# Mutating a nanobody against a glyoxalase-family protein

The target was a Burkholderiales protein of the glyoxalase/bleomycin resistance protein/dioxygenase superfamily: MQTKINWFEIPSNDFARATRFYETLFDTTLRIEGATADLMQMAIFTSPDGDTCGCITHSEHQKPSSNGTMVYLDAGASIDTVIQRITPAGGKVYVPKTQLPDDIGYMAHFVDTEGNLIGLHAMH

The starting binder was a nanobody: QVQLQESGGGLVQPGGSLRLSCAASGSTFSDYAFGWYRQPPGKQREWVATILPGGRTYYADSVKGRFAISRDNAKNTVYLQMNDLKPEDTAVYYCNAITPEDESWGQGTQVTVSS

Modelled complex:
Amino acid sequence: MQTKINWFEIPSNDFARATRFYETLFDTTLRIEGATADLMQMAIFTSPDGDTCGCITHSEHQKPSSNGTMVYLDAGASIDTVIQRITPAGGKVYVPKTQLPDDIGYMAHFVDTEGNLIGLHAMH
Amino acid sequence: QVQLQESGGGLVQPGGSLRLSCAASGSTFSDYAFGWYRQPPGKQREWVATILPGGRTYYADSVKGRFAISRDNAKNTVYLQMNDLKPEDTAVYYCNAITPEDESWGQGTQVTVSS
């Protein structure tokens, strides 16, 4: 059995603000779930094939933080395209575009509108 | 809020070395990531290097192997050691300090690499 990420969650204090931020960064629309329950809301990342991998959450139990586990989101064809959207969307570049060794691509770190520290990766 | 002052710039010949310093005051130095940026004549400011609170470093591809960023938490100072300097390294060098909540910039120091 291969180890892979099955699901990740990025917590938010302001669910609508966080959702707009990530929709802007990735030029996409997230699928909203849990509107009928006050305990949890989710904005789900979907692929063109309909697969899902994680979400933005709003709940009483998970709060934004710049500590702990860091997820690296796929920046697609060009990491520069996503990075240039961070500041205008309300985030902050923490570690700018960095070339990784051994031809494994590029990374960056950013702080989202909620205070979470998130990574980006792309091959270009 | 942290206040930053760069020093150590000057005129140096190609192949030479310089060490820049960035003195920080006014806040908890150990909580900040620090960066060096540079603005070449007539060009946009570009990133050079970053050092995280825990000491991990990152470099722009153009300076890898030639420049080294370091920090001395006891002296509240960040350094940029620049070796094998080239005319292309001529710029005003700026220090910045960043947390998830805050960002500050210094006033800059001139580095000129000229034969």
């Amino acid at each position: 059995m291969q180890t892979k990420i099955n699901w990740f969650e990025i917590p938010s204090n302001d669910f609508a603000r966080a959702t707009r931020f990530y929709e802007t960064l990735f030029d996409t629309t997230l699928r909203i779930e849990g509107a009928t329950a006050d305990l949890m809301q989710m904005a789900i990342f979907t692929s063109p094939d309909g697969d899902t991998c994680g979400c933005i959450t709003h709940s009483e139990h998970q709060k934004p933080s710049s500590n702990g586990t860091m997820v690296y989101l796929d920046a697609g064809a060009s990491i520069d395209t996503v990075i240039q959207r961070i500041t205008p969307a309300g985030g902050k570049v923490y570690v700018p575009k960095t070339q990784l060794p051994d031809d494994i691509g590029y990374m960056a770190h950013f702080v989202d509108t909620e205070g979470n520290l998130i990574g980006l990766h792309a091959m270009h | 809020q942290v206040q930053l002052q760069e020093s150590g710039g000057g005129l140096v010949q190609p192949g030479g070395s310089l060490r820049l310093s960035c003195a920080a005051s006014g806040s908890t130095f150990s909580d900040y990531a620090f960066g060096w940026y540079r603005q070449p004549p007539g060009k946009q400011r570009e990133w050079v290097a970053t050092i995280l609170p825990g000491g991990r470093t990152y470099y722009a591809d153009s300076v890898k192997g030639r420049f080294a960023i370091s920090r001395d938490n006891a002296k509240n100072t960040v350094y940029l050691q620049m070796n094998d300097l080239k005319p292309e390294d001529t710029a005003v060098y700026y220090c910045n300090a960043i947390t998830p909540e805050d960002e500050s910039w210094g006033q800059g120091t001139q580095v000129t690499v000229s034969s």

The site centred on the target's Lys92–Val95 strand and the following loop. The binder's Ala33 (CDR1), Leu52 (CDR2) and Ile98 (CDR3) surrounded target Tyr94, its CDR3 backbone hydrogen-bonded to target Lys92, and its framework reached target Pro96 and Gln99. Numbering is sequential along each chain and follows no antibody scheme.

All structures and binding outcomes here are computed predictions, with no measurements behind them. Each design was compared with the template, the best design up to that point.

## Y58H

Y58H, in CDR2, weakened predicted binding. Tyrosine had covered target Val95, Thr98 and Met107, whereas the smaller histidine touched Val95 and His109. Binder Trp47 and Thr50 gained contacts along the strand, but Pro100 left target Ser66. In this setting, the gains apparently did not repay the lost coverage.

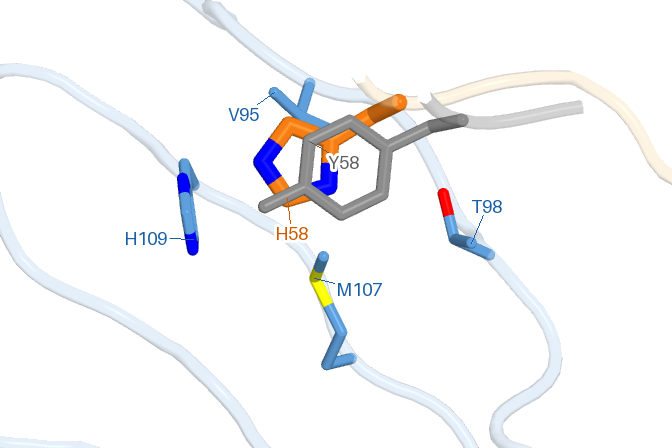
Y58H beside target Val95, Thr98, Met107 and His109, with the old side chain gray, the new one orange and target residues blue. Each close-up shows one of several predicted models, with close polar atoms joined by dashes; the text follows the consensus of the predictions, so the two can differ.

## P100A

P100A, in CDR3, gave weaker predicted binding. Alanine kept the backbone hydrogen bond to target Lys92 but exchanged proline's packing on Ser66 and Val111 for Gly115. Binder Trp47 and Thr50 again gained contacts, yet the ring's packing may have been worth more in this template.

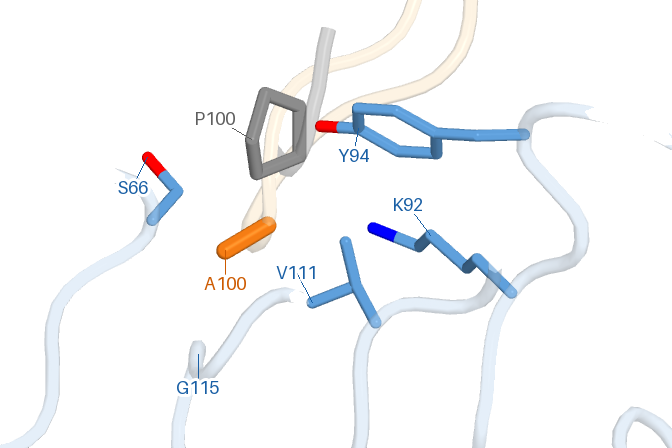
P100A with target Ser66, Lys92, Val111 and Gly115.

## T28D

With T28D, predicted binding was essentially unchanged. Neither residue at this CDR1 position touched the target steadily, so the added charge presumably had no partner. The mutation was not kept.

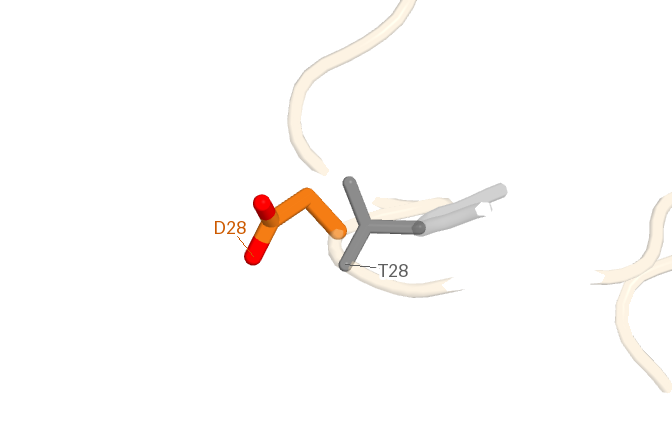
T28D, with no target residue close enough to show.

## E101G + D102E

Predicted binding weakened with E101G + D102E. Both CDR3 positions only grazed target Lys92, before and after. Nearby, binder Thr99 lost its backbone bond to Lys92 and Pro100 left target Ser66, although Trp47 and Thr50 gained contacts. The pair may have unsettled the loop.

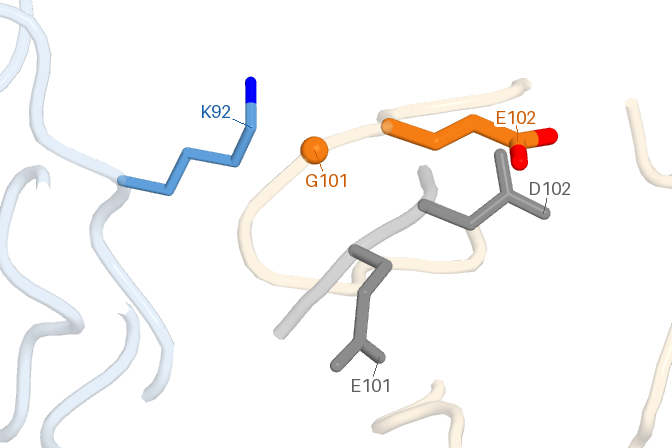
E101G + D102E near target Lys92.

## P53V + I98Y

P53V + I98Y made predicted binding much weaker, and no reliable pose emerged. Binder Pro53 had only brushed target Tyr94, while Ile98 had packed against both Lys92 and Tyr94. A bulky ring might have crowded that space, though replacing the CDR2 proline could also have contributed.

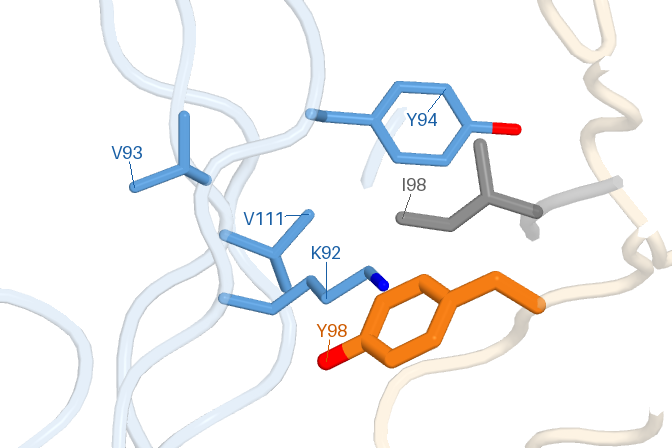
I98Y beside target Lys92, Val93, Tyr94 and Val111.

## P53K + E101Q

The pair P53K + E101Q weakened predicted binding. Binder position 53 went from grazing target Tyr94 to grazing Asn67, and position 101 stayed at the margin of Lys92. These faint contacts explained little, although both mutations made the binder more positive near a target lysine.

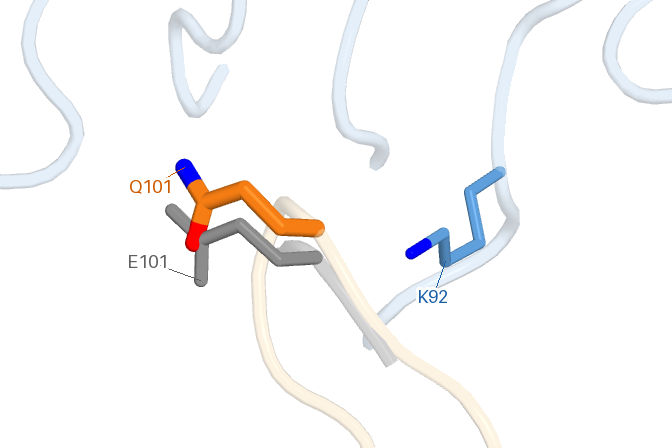
E101Q near target Lys92.

## Y58V + E103Y

Predicted binding was far weaker with Y58V + E103Y, and the complex could not be modelled confidently. Valine lacks the reach of the tyrosine that had spanned target Val95, Thr98 and Met107. CDR3 also lost an acid near target Lys92, so either mutation could have been responsible.

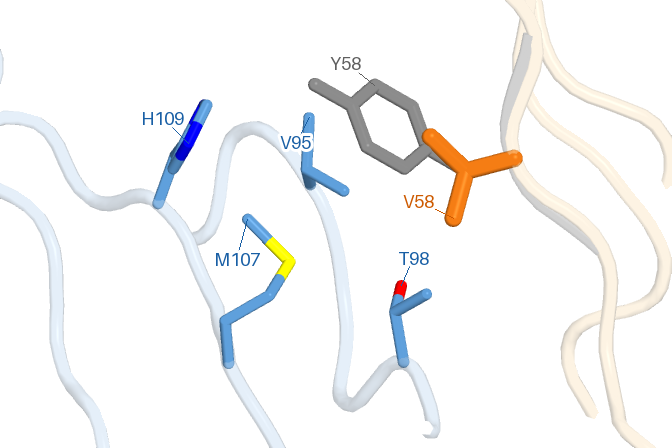
Y58V laid onto the template's pose, with target Val95, Thr98, Met107 and His109.

## L52Q + E101Q

L52Q + E101Q greatly weakened predicted binding, leaving the pose uncertain. Binder Leu52 had rested on target Tyr94, where a polar amide may have been an awkward neighbour. Its effect could not be separated from neutralising binder Glu101.

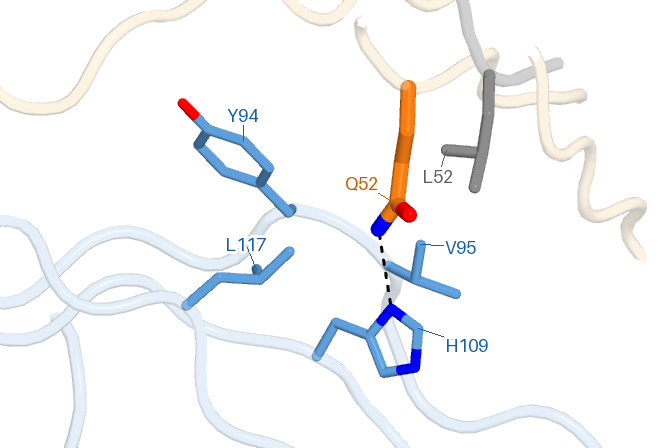
L52Q with target Tyr94, Val95, His109 and Leu117.

## Y58I + E101Y

Y58I + E101Y gave much weaker predicted binding and no dependable pose. Isoleucine is hydrophobic but cannot offer tyrosine's flat face to target Val95 and Met107. The accompanying loss of an acid near target Lys92 left the cause ambiguous.

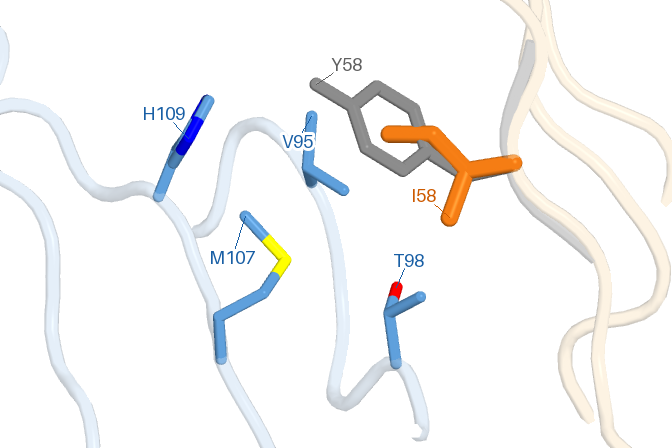
Y58I laid onto the template's pose, with target Val95, Thr98, Met107 and His109.

## Y58L + P100G

With Y58L + P100G, predicted binding became far weaker, and the binder had no convincing placement. Both rings had packed on the target, Tyr58 around Val95 and Pro100 against Ser66 and Val111. Glycine may also have loosened the backbone that bonded to target Lys92.

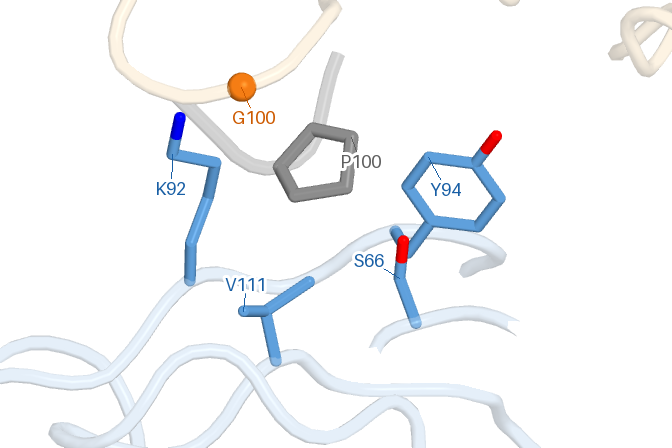
P100G laid onto the template's pose, with target Ser66, Lys92, Tyr94 and Val111.

## T99R

T99R, in CDR3, strengthened predicted binding. Threonine had made a backbone hydrogen bond to target Lys92, whereas arginine scarcely touched that residue, so the contacts did not explain the gain. This design became the template.

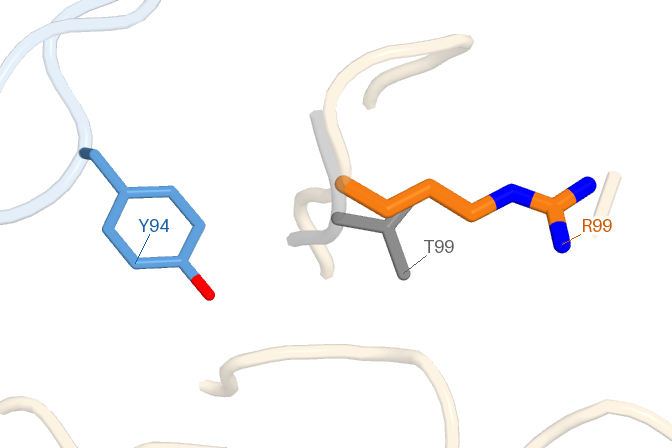
T99R near target Tyr94.

## L52A + P100A

Predicted binding was stronger with L52A + P100A. Binder Ala52 largely withdrew from target Tyr94, while Thr50 now packed on that residue and hydrogen-bonded to its backbone. Binder Trp47 gained target Val95, and Lys64 lost its bond to target Gln99. The smaller residue 52 may have let CDR2 settle closer.

Ala100 kept the backbone bond to target Lys92. Proline no longer packed on target Ser66 and Val111 in this template, so it perhaps cost less to replace than before. Both mutations were carried forward, their shares of the gain unresolved.

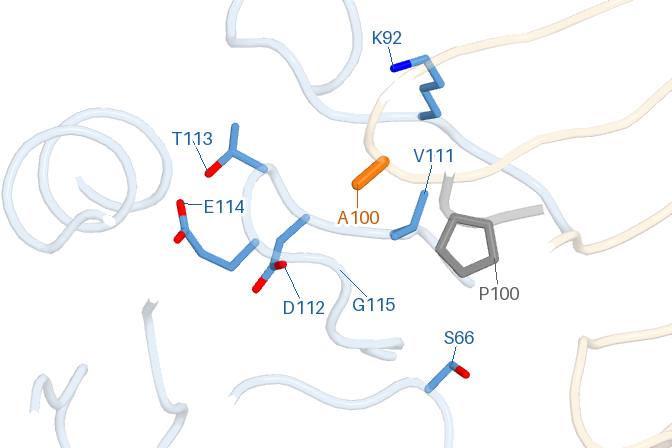
P100A with target Ser66, Lys92, Val111 and Gly115.

## D102Y

D102Y alone made predicted binding much weaker. Aspartate had only grazed target Lys92, and tyrosine found no steady partner. The contacts did not account for so large a change; aspartate may have shaped CDR3 or attracted the lysine from a distance.

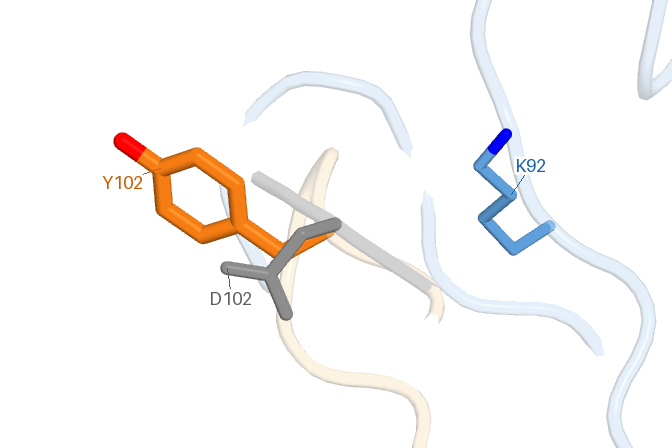
D102Y near target Lys92.

## Y58V + E103Q

Y58V + E103Q sharply weakened predicted binding. In this template, binder Tyr58 packed on target Val95, Met107 and His109 and hydrogen-bonded to the histidine; valine retained only Val95. Binder Gln103 still lay against target Lys92, but without a complementary charge. Binder Ile98 gained a backbone bond to target Tyr94, while Pro53 left Leu117. Both lost reach and lost charge were plausible causes.

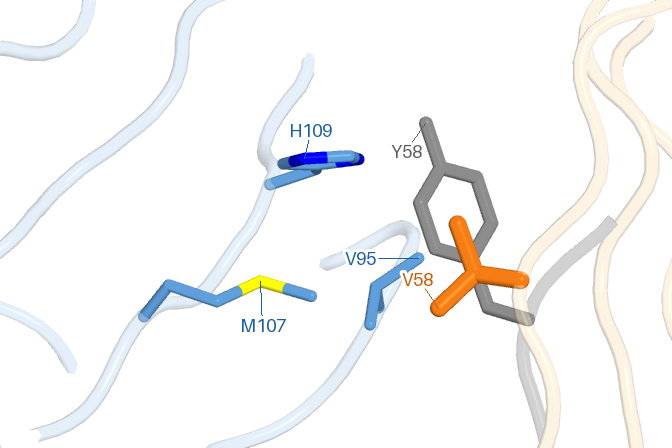
Y58V with target Val95, Met107 and His109.

## A33Y + I98T

Predicted binding was much weaker for A33Y + I98T. Both positions kept their target partners, Tyr94 for residue 33 and Lys92 and Tyr94 for residue 98, but the pose shifted. Binder Thr50 lost its hold on target Tyr94 and Pro53 left Ser66, while binder Lys64 and Ala100 gained hydrogen bonds. A larger residue 33 beside a smaller, more polar residue 98 may have reseated the binder unfavourably.

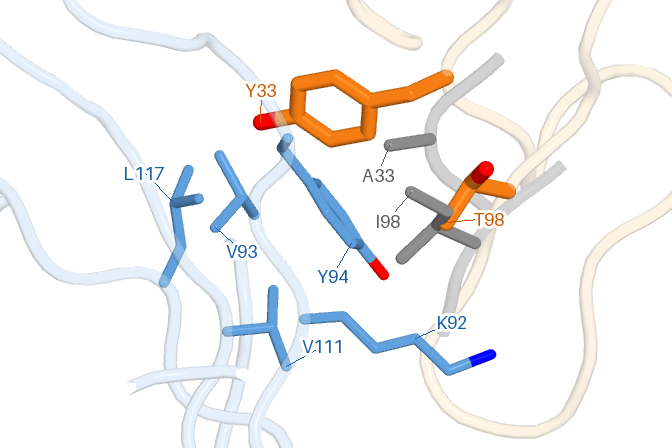
A33Y + I98T with target Lys92, Tyr94, Val111 and Leu117.

## Y58L + I98T

Y58L + I98T left predicted binding far weaker and the pose unresolved. Leucine could not reproduce tyrosine's hydrogen bond to target His109, and threonine offered less nonpolar surface to target Lys92 and Tyr94. Both ends of the interface may have suffered.

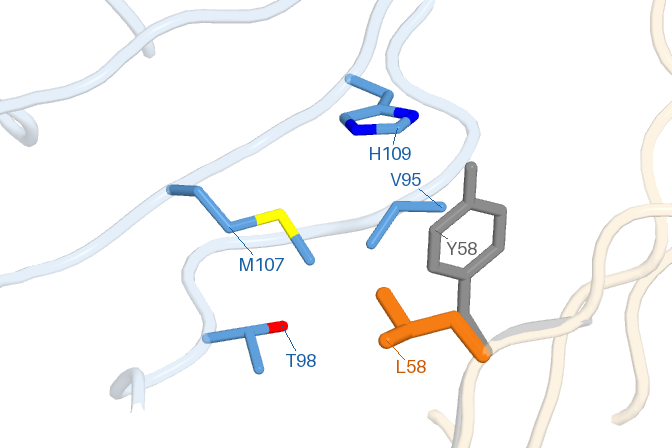
Y58L laid onto the template's pose, with target Val95, Thr98, Met107 and His109.

## A33I + Y58H

A33I + Y58H gave stronger predicted binding. Binder Ile33 kept target Tyr94 and also reached Val111, plausibly filling nonpolar space left by alanine. His58 packed on target Val95 and His109, giving up Met107 and the hydrogen bond. Binder Arg99 gained a backbone bond to target Lys92, while Thr50 left Val95 and Pro53 left Leu117.

Y58H alone had been unfavourable, which hinted at a benefit from Ile33, but the template had since changed and neither mutation was isolated here. The pair entered the template.

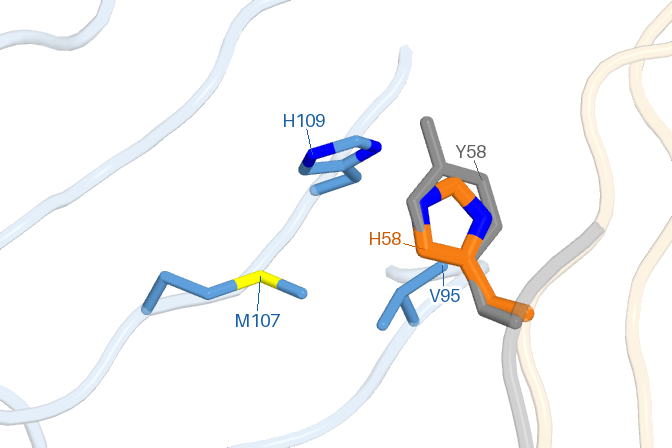
Y58H with target Val95, Met107 and His109.

## I98R

With I98R, predicted binding was far weaker and no trustworthy pose was found. Binder Ile98 had packed against target Lys92. Arginine probably fitted poorly, replacing a compact hydrocarbon with a long side chain carrying the same charge as the lysine.

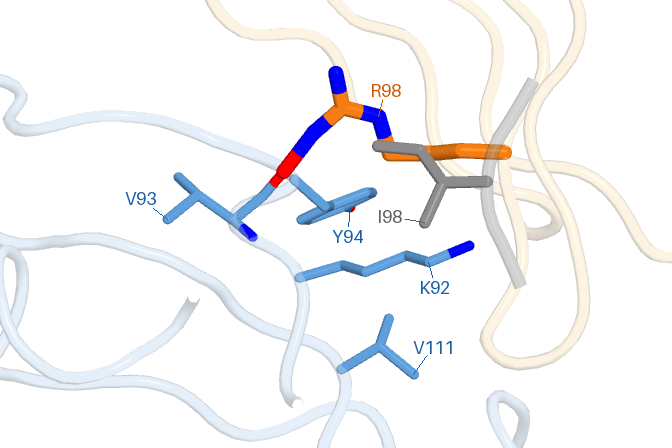
I98R with target Lys92, Val93, Tyr94 and Val111.

## T50I + A52Q

T50I + A52Q weakened predicted binding despite added packing. Binder Ile50 touched target Tyr94 and Val95, and Gln52 reached Tyr94 and Leu117, which alanine had only grazed. However, isoleucine lacked threonine's hydroxyl, the bond to the Tyr94 backbone disappeared, and binder Ile33 left target Val111. The extra bulk apparently could not replace those interactions.

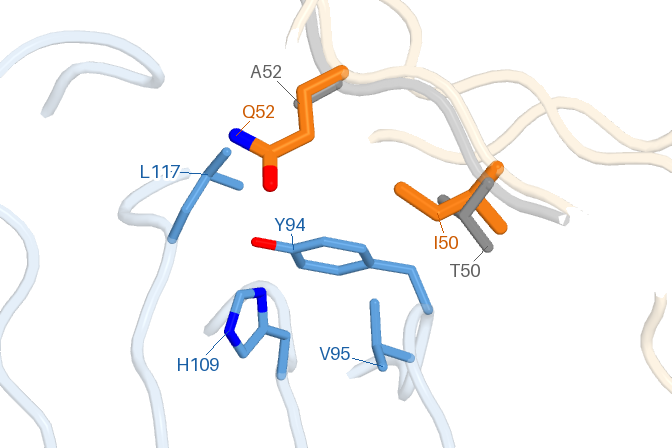
T50I + A52Q with target Tyr94, Val95, His109 and Leu117.

## The resulting design

The best design carried A33I + L52A + Y58H + T99R + P100A, with a confidently modelled interface and far stronger predicted binding than the start: QVQLQESGGGLVQPGGSLRLSCAASGSTFSDYIFGWYRQPPGKQREWVATIAPGGRTHYADSVKGRFAISRDNAKNTVYLQMNDLKPEDTAVYYCNAIRAEDESWGQGTQVTVSS

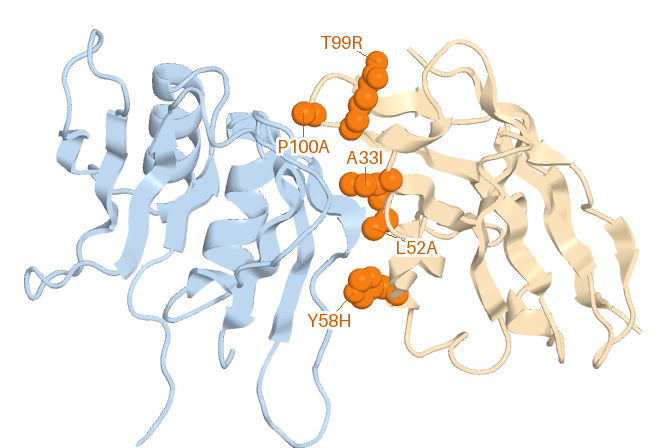
The final complex, with the target pale blue, the binder pale orange and side chains differing from the start as orange spheres.

## What the predictions favoured

The predictions favoured a binder that combined nonpolar packing with hydrogen bonds to the backbone of the target's Lys92–Val95 strand. Around target Tyr94, that meant isoleucine at binder position 33, threonine's hydroxyl at 50 and a small alanine at 52. Binder Trp47 covered target Val95 and Pro96, and a tyrosine or histidine ring at 58 faced Val95 and His109.

At target Lys92, the preferred arrangement was packing by binder Ile98 and Glu103, with backbone bonds from Arg99 and Ala100. The benefit of the arginine side chain remained unexplained, and alanine at 100 depended on its context.

Predicted binding was weaker in every design with an aliphatic residue at 58, glutamine at 52, a replacement for Ile98 or Pro53, or a change to the acidic stretch at 101–103. These are the changes to avoid, although only I98R and D102Y were tested alone.